The site on this DUF3224 domain-containing protein from Acidobacteriota is built mostly of β-strands, and it poses a double problem. A binder must satisfy exposed backbone groups that would otherwise hydrogen-bond to water, while also covering a spread of aromatic and aliphatic side chains bordered by charges.

Target sequence: MNKQITVPFQVTLWDLKPFDETPDNPTLSRGTVKKTFDGEFKGESVGEILMYSAVNGSAGYTIMDKVSGELRGRAGSFVIMHGATHTPEETSRAGGIIAPNSGTGELRGISGTVEFKSDENGKSIILDFAFADEN

Starting minibinder, 67 residues: MFEELEKKLRERFSDEEAEEILNAYRDLAEKYGLSGDTVEFIIAMAKKFEDAEELIKAMRGIFEFPF

Predicted starting complex, target first:
Amino acid sequence: MNKQITVPFQVTLWDLKPFDETPDNPTLSRGTVKKTFDGEFKGESVGEILMYSAVNGSAGYTIMDKVSGELRGRAGSFVIMHGATHTPEETSRAGGIIAPNSGTGELRGISGTVEFKSDENGKSIILDFAFADEN
Amino acid sequence: MFEELEKKLRERFSDEEAEEILNAYRDLAEKYGLSGDTVEFIIAMAKKFEDAEELIKAMRGIFEFPF
Repeated sequence: MNKQITVPFQVTLWDLKPFDETPDNPTLSRGTVKKTFDGEFKGESVGEILMYSAVNGSAGYTIMDKVSGELRGRAGSFVIMHGATHTPEETSRAGGIIAPNSGTGELRGISGTVEFKSDENGKSIILDFAFADEN
Repeated sequence: MFEELEKKLRERFSDEEAEEILNAYRDLAEKYGLSGDTVEFIIAMAKKFEDAEELIKAMRGIFEFPF
């Protein structure tokens, strides 16, 4: 049975630079993003991100994000894979998955999906998760 | 680092426009912990835009992503 929590977070480092600026192509960039989380999950993350930026203002990202901390009393780490795109006409929802078998320590066996929301108080991740030996 | 970004922006935009772009960058840098490498990212974006207001909108739009 999956459980769902919403966790406030802040981006604390955004360290990207271009790696492909071929003329007439979207610009491709890569780098590191760090976050801090303060809620039912408390900890931090360090992720490697790829982005594209097109001439018409479209952009998108994908990130391999290692999250470390404590989830409702369980200490450990796990990996989230997520991304989004937007165009001038349309913004897609950001979302992704908890990478299967990525959990360590007391988070071993975690699985699930992630979504995001933003409001006047900032950004939050919505974790929809389960543990393999808890149903 | 601001000097390099400012120099590149003034090559393409008026002094007033470049200052507006720099102000947007400063706001984002304070909020999201932008590094020195991010100057290269912003310069790369600036090469793709003729309109300073559209560049600023694109810069702010990127940080609407959760990452």

All structures and outcomes here were computed, so each verdict reflects a prediction and not a measurement.

At the start, binder residues 32 to 35 ran along the backbone of target Trp14, and helix 3 crossed toward target Pro18 and Glu21. Helix 4 and the C-terminal tail covered the surface around target Met51 and Tyr61. Each mutant was made from, and compared with, the best design so far, called the reference.

## Mutant 1: positions 34 and 47

The pair p.Leu34Met + p.Lys47Arg was expected to give a weaker binder than the starting design. Arg47 kept the lysine's salt bridge to target Glu21, and Met34 reached target Val11 as well as Trp14. However, binder Tyr32 left Val11, and both it and Gly33 lost their backbone hydrogen bonds to Trp14. The disturbed pairing may have been the cost, though neither substitution was isolated.

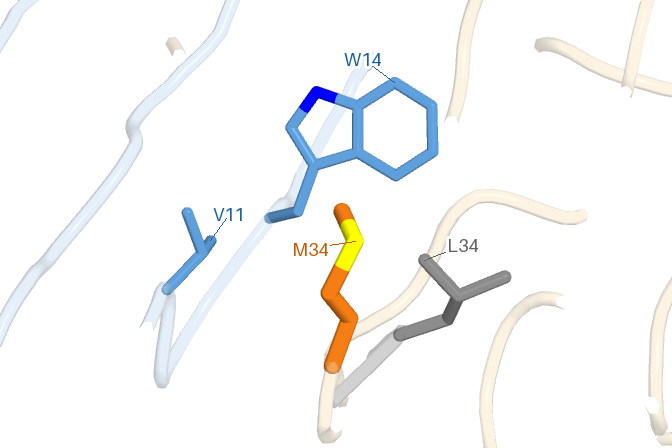
The p.Leu34Met site, with the old binder laid onto the new pose, shows the old side chain in gray, the new in orange, and target Val11 and Trp14 in blue. Only one of the repeated predictions is pictured each time, with dashes for its possible hydrogen bonds; the description keeps to bonds found in a majority of the models.

## Mutant 2: position 63

With p.Phe63Ile, a much weaker binder was expected. The phenylalanine had rested against target Trp14 while its backbone hydrogen-bonded to target Lys123; isoleucine only grazed Lys123. Binder Gly33 and Ser35 also lost their backbone bonds to Trp14, suggesting that the ring's reach helped seat the loop.

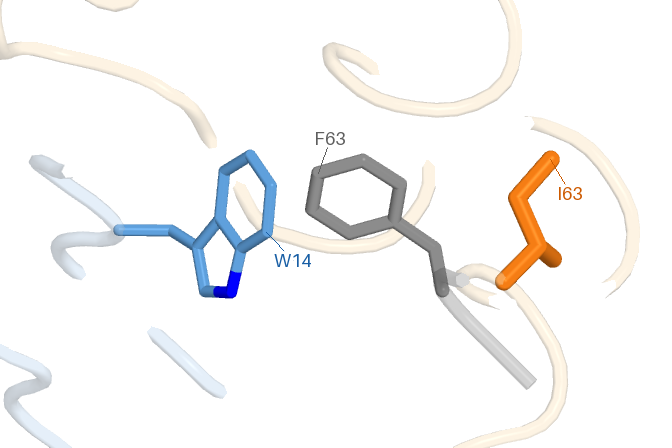
The p.Phe63Ile substitution is shown beside target Trp14.

## Mutant 3: position 65

The p.Phe65Met mutant was expected to be a stronger binder and became the reference. Methionine gave up target Met51 but retained Ala59, Gly60, Tyr61, Ala84, Thr85 and His86, along with the backbone bond to Lys123. Binder Phe41 picked up Met51, and new hydrogen bonds joined binder Thr38 to the target Leu16 backbone and binder Gly61 to His86. A flexible thioether probably fitted this patch more easily than a rigid ring, letting other residues settle.

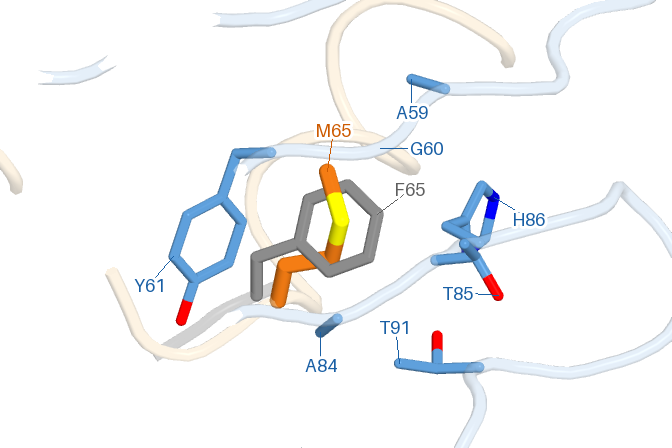
Target Ala59, Gly60, Tyr61, Ala84, Thr85, His86 and Thr91 surround p.Phe65Met.

## Mutant 4: positions 50 and 67

Combining p.Glu50Asp + p.Phe67Val was expected to yield a weaker binder than the new reference. Neither acid at position 50 made a lasting target contact. Val67 kept target Trp14 and Tyr61 and gained target Ile63, but lost Ile49, Met51 and the backbone bond to Tyr61. Binder Thr38 and Phe41 also came off Trp14. Poorer hydrophobic coverage was a plausible cause, though this pair could not apportion the blame.

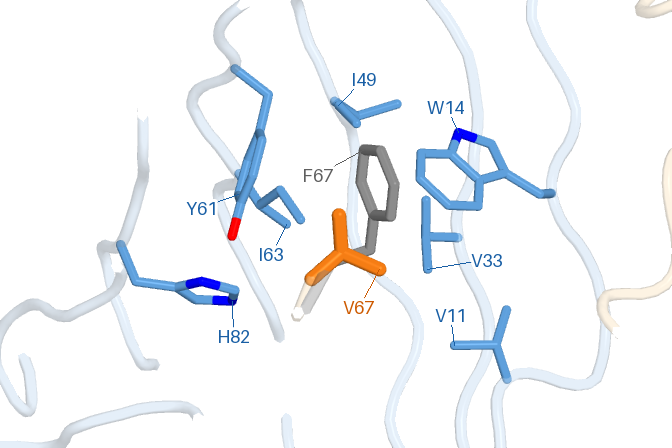
The p.Phe67Val substitution appears with target Val11, Trp14, Val33, Ile49, Tyr61, Ile63 and His82.

## Mutant 5: positions 37 and 67

For p.Asp37Asn + p.Phe67Val, the expectation was a weaker binder. Asparagine replaced a like-charge approach to target Asp15 with a hydrogen bond, which looked chemically favorable. Yet Val67 again failed to reach target Ile49 and Met51, and binder Thr38 and Phe41 again left Trp14. Any benefit from the neutral amide was too small to offset the losses.

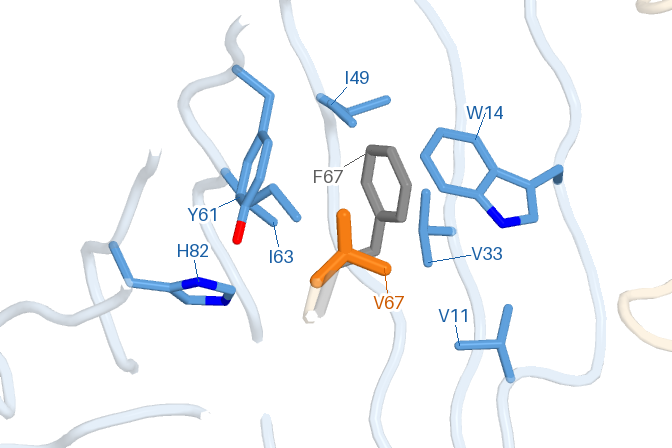
Target Val11, Trp14, Val33, Ile49, Tyr61, Ile63 and His82 frame p.Phe67Val.

## Mutant 6: position 50

On its own, p.Glu50Asp was expected to make a much weaker binder. This loop residue had no persistent target contact before or after, yet binder Tyr32 lost target Val11, and binder Ser35 lost its hydrogen bonds to target Trp14 and Asp15. An indirect effect on the binder's shape is possible. The contacts did not explain why the penalty exceeded that seen together with Val67.

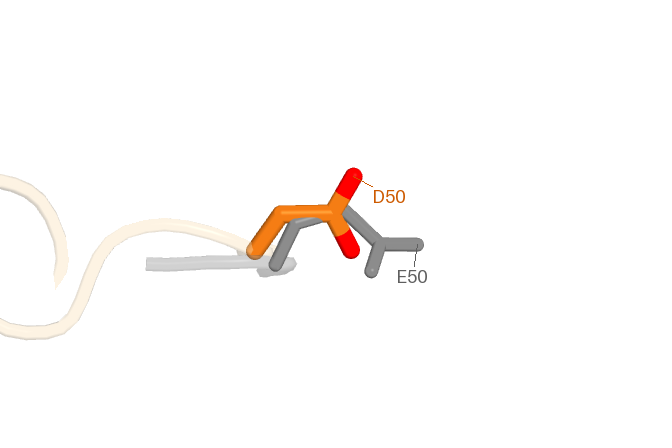
The p.Glu50Asp site has no target residue close enough to be drawn.

## Mutant 7: positions 36 and 67

The mutant carrying p.Gly36Glu + p.Phe67Val was expected to be a weaker binder. Glu36, at the start of helix 3, found no stable partner on the target, just as glycine had not. Val67 lost the same contacts as before, and binder Glu40 came away from target Lys17. The shared valine was the likelier culprit.

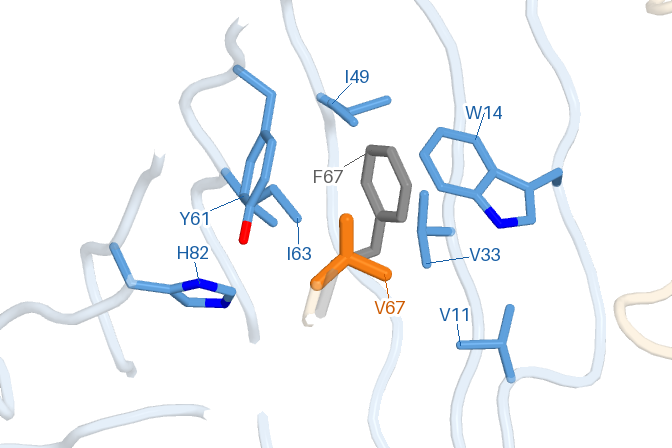
This view of p.Phe67Val includes target Val11, Trp14, Val33, Ile49, Tyr61, Ile63 and His82.

## Mutant 8: positions 37 and 63

From p.Asp37Phe + p.Phe63Trp, a much weaker binder was expected. Phe37 removed the charge near target Asp15 but merely brushed Trp14, while Trp63 reproduced the old contacts with target Trp14 and Lys123. Binder Gly33 and Ser35 lost their backbone bonds to Trp14. Extra bulk at either position may have pushed the loop off the strand.

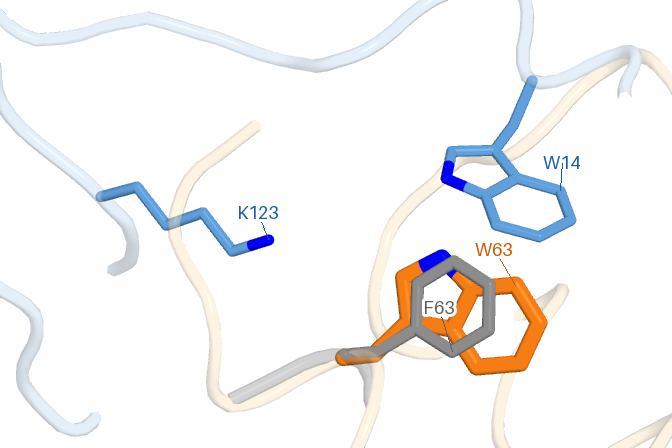
The p.Phe63Trp substitution is drawn with target Trp14 and Lys123.

## Mutant 9: positions 33 and 37

Together, p.Gly33Met + p.Asp37Val were expected to produce a far weaker binder. Met33 preserved the backbone bond to target Trp14 and added contact with Thr12, whereas Val37 only skimmed target Asp15, Leu16 and Lys17. Binder Tyr32 left target Val11, and helix 4 lost hydrogen bonds to target His86 and Thr91. The loop may have needed glycine's freedom, or β-branched valine may have suited the helix poorly.

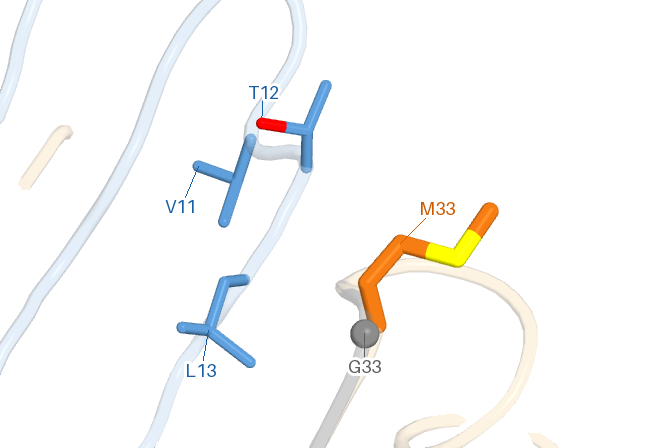
Target Val11, Thr12 and Leu13 lie alongside p.Gly33Met.

## Mutant 10: positions 40 and 58

The p.Glu40Met + p.Ala58Thr mutant was expected to be a much weaker binder. Met40 still lay against target Lys17, though without a complementary charge, and Thr58 pressed on target Gly57, which alanine had scarcely reached. Binder Thr38 lost its hydrogen bond to the target Leu16 backbone. These modest changes did not account well for so large a penalty.

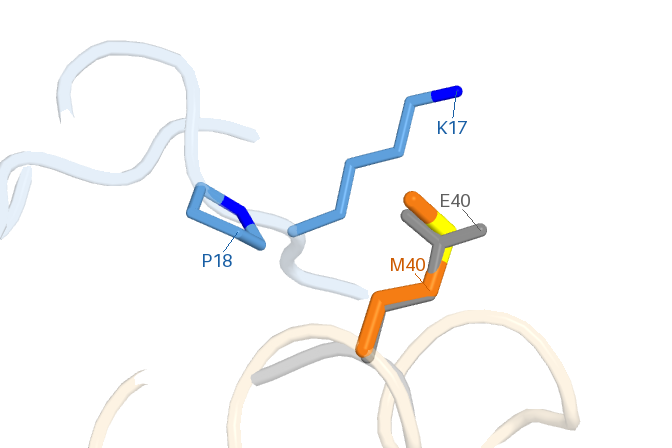
The p.Glu40Met substitution is shown near target Lys17 and Pro18.

## Mutant 11: position 67

Taken alone, p.Phe67Val was expected to give a weaker binder. Valine held the backbone bond to target Lys35 and touched target Ile63, but surrendered Ile49, Met51 and the bond to Tyr61. Binder Thr38 and Phe41 again left target Trp14, so this substitution sufficed for that recurring shift. The terminal ring apparently both filled a hydrophobic hollow and supported the packing around Trp14.

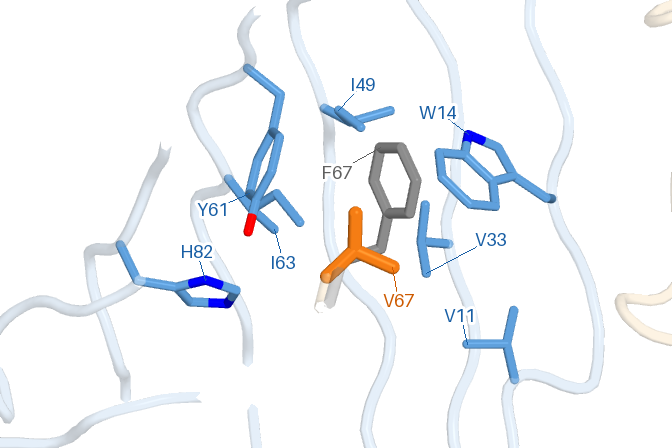
Around p.Phe67Val are target Val11, Trp14, Val33, Ile49, Tyr61, Ile63 and His82.

## Mutant 12: positions 35 and 64

With p.Ser35Gly + p.Glu64His, the design was expected to be a stronger binder, and both substitutions joined Met65 in the reference. Gly35 kept the backbone bond to target Trp14 but shed serine's contacts with Asp15, which instead hydrogen-bonded to the backbones of binder Gly36 and Asp37. Removing the serine side chain may have let that carboxylate cap the free amides at the start of helix 3. Meanwhile, His64 traded a hydrogen bond to target Thr91 for packing against His86. Either substitution, or both, could have supplied the gain.

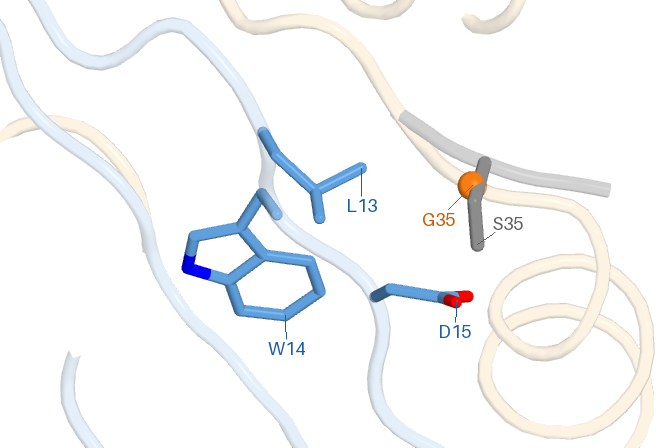
The p.Ser35Gly site is drawn with target Leu13, Trp14 and Asp15.

## Mutant 13: position 65

Introducing p.Met65Trp was expected to make a weaker binder than the updated reference. The indole gained target Met51 but lost Ala84, Thr85 and Ser92. Binder Ile62 came off Met51, and binder Lys48 lost target Asn25 and Val55. Methionine had now outperformed both aromatics, consistent with a patch that prefers a slender, adaptable chain.

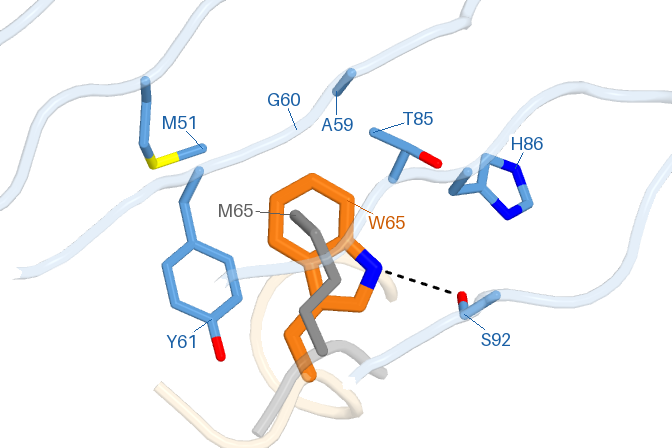
Target Met51, Ala59, Gly60, Tyr61, Thr85, His86 and Ser92 surround p.Met65Trp.

## Mutant 14: positions 61 and 66

The substitutions p.Gly61Leu + p.Pro66Leu were expected to leave a much weaker binder. Leu61 leaned on target His86, which glycine had hardly touched. Proline had contacted target Tyr61, Ala94 and Phe116; Leu66 kept Tyr61 but turned to Trp14, Met51 and Lys123. Binder Tyr32 and Gly36 also lost hydrogen bonds to the target. Loss of proline's constraint or crowding at position 61 may have rearranged the tail.

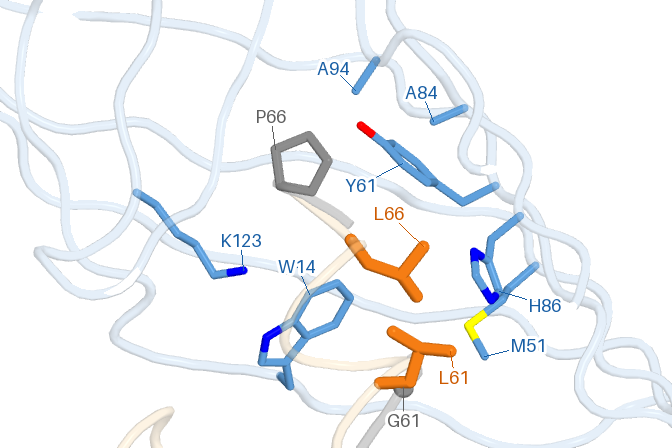
Both p.Pro66Leu and p.Gly61Leu appear with target Trp14, Met51, Tyr61, Ala84, His86, Ala94 and Lys123.

## Mutant 15: position 41

The p.Phe41Tyr mutant was expected to bind about as well as the reference, which was retained. The ring stayed on target Trp14, Leu16 and Ser29, and the tyrosine hydrogen-bonded to Ser53. Both it and binder Ile62 lost target Met51, so the polar gain may have been cancelled by poorer hydrophobic packing.

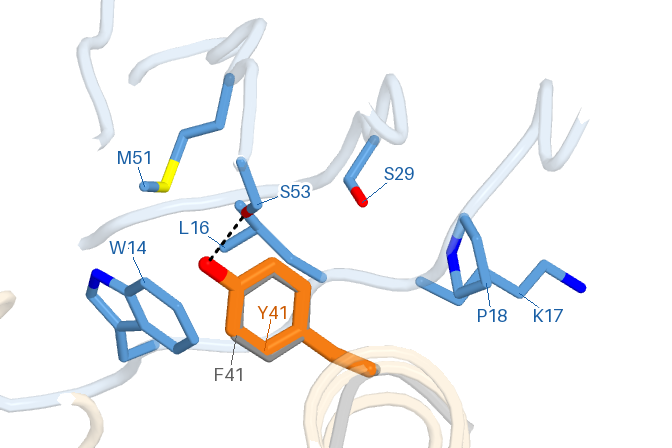
The p.Phe41Tyr substitution sits among target Trp14, Leu16, Lys17, Pro18, Ser29, Met51 and Ser53.

## Mutant 16: positions 62 and 67

For p.Ile62Ala + p.Phe67Val, a far weaker binder was expected. Binder Ile62 had covered target Trp14 and Met51, which alanine could scarcely reach, and Val67 again abandoned target Ile49 and Met51. Binder Leu34 left Trp14 too. Valine alone had cost less, albeit in an earlier reference, suggesting that trimming both side chains stripped too much from the same hydrophobic surface.

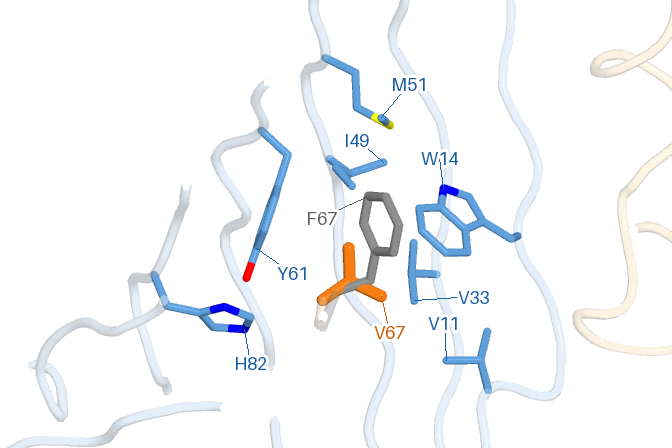
Target Val11, Trp14, Val33, Ile49, Met51, Tyr61 and His82 are drawn around p.Phe67Val.

## Mutant 17: position 33

By itself, p.Gly33Leu was expected to yield a weaker binder. Leucine added contact with target Thr12 and kept its backbone bond to Trp14, but neighboring binder Tyr32 lost its own. As with the Met33 mutant, reaching Thr12 brought no net gain, perhaps because this loop favors a conformation most accessible to glycine.

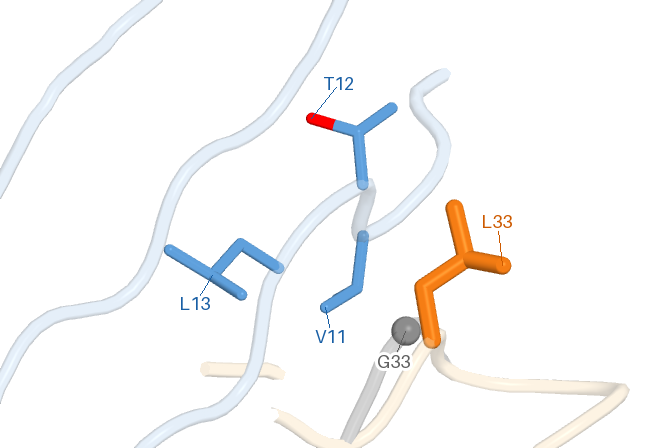
The p.Gly33Leu substitution is shown beside target Val11, Thr12 and Leu13.

## Mutant 18: positions 34 and 47

The p.Leu34Phe + p.Lys47Arg mutant was expected to be neither an appreciably stronger nor a weaker binder, and the reference stood. Phe34 took leucine's place against target Trp14, and Arg47 preserved the salt bridge to target Glu21, although binder Ile62 lost Trp14. Tolerance of arginine here hinted that Met34 was the problem in the first mutant, though the backgrounds differed.

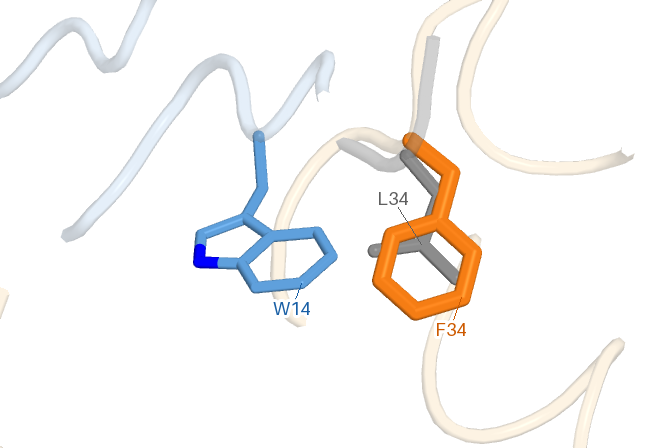
Target Trp14 is drawn next to p.Leu34Phe.

## Mutant 19: positions 41 and 64

Pairing p.Phe41Tyr + p.His64Phe was expected to give a much weaker binder. Tyr41 again hydrogen-bonded to target Ser53 but lost Leu16 and Ser29, while Phe64 left target His86 for Ser118. Binder Tyr32 and Gly33 lost their backbone bonds to Trp14. Since Tyr41 alone had been neutral, Phe64, by itself or in combination, probably shifted the pose.

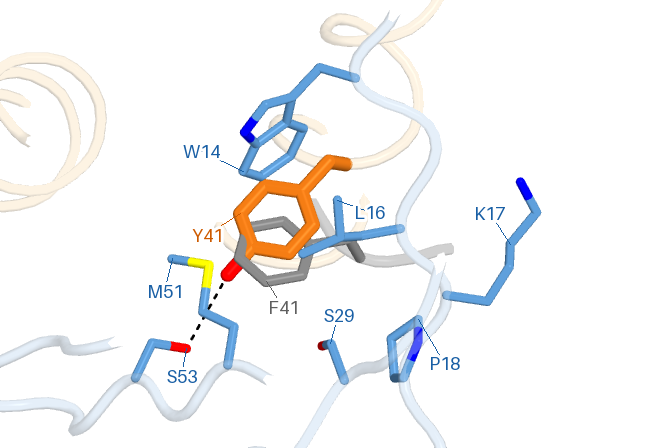
This view of p.Phe41Tyr includes target Trp14, Leu16, Lys17, Pro18, Ser29, Met51 and Ser53.

## The final design and what the target favored

The best design was mutant 12, carrying p.Ser35Gly + p.Glu64His + p.Phe65Met. It was expected to be a much stronger binder than the start, and its interface was predicted with confidence.

Final sequence: MFEELEKKLRERFSDEEAEEILNAYRDLAEKYGLGGDTVEFIIAMAKKFEDAEELIKAMRGIFHMPF

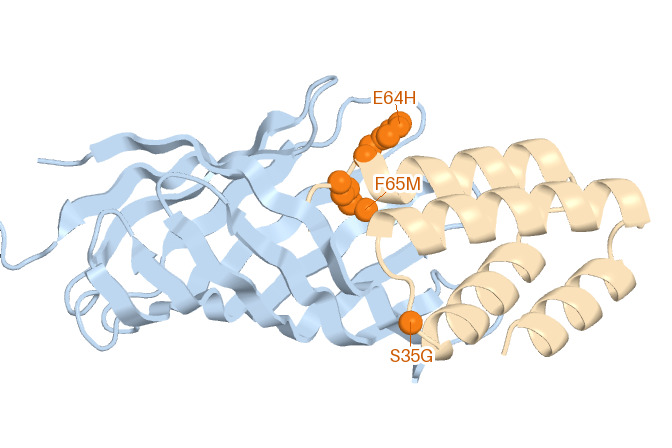
The final complex shows the target in pale blue and the binder in pale orange, with side chains that differ from the start as orange spheres.

The predictions favored a binder that engaged both the backbone and the indole of target Trp14. Binder Tyr32, Gly33 and Gly35 supplied the backbone pairing, and the start of helix 3 hydrogen-bonded to target Asp15. Binder Leu34, Thr38, Phe41, Ile62, Phe63 and Phe67 packed around the tryptophan, with phenylalanine preferred over a smaller branched residue at 63 and 67. Tyrosine was tolerated at 41, as was Phe34 together with Arg47, which kept a positive charge opposite target Glu21.

Toward the binder's C-terminus, the predictions favored flexible methionine at 65, flanked by His64 against target His86 and Pro66 against target Tyr61, Ala94 and Phe116. Support for binder Gly35, Ile62, His64 and Pro66 came only from paired substitutions.

The predictions argued against aromatics at binder position 65, bulky side chains at 33, smaller ones at 63 or 67, and shortening Glu50 despite its lack of a target partner. No mutant that replaced binder Asp37 improved, even though it sat near a like charge. Across these models, a new side-chain contact seldom made up for disturbing the backbone pairing or the hydrophobic cover at target Trp14.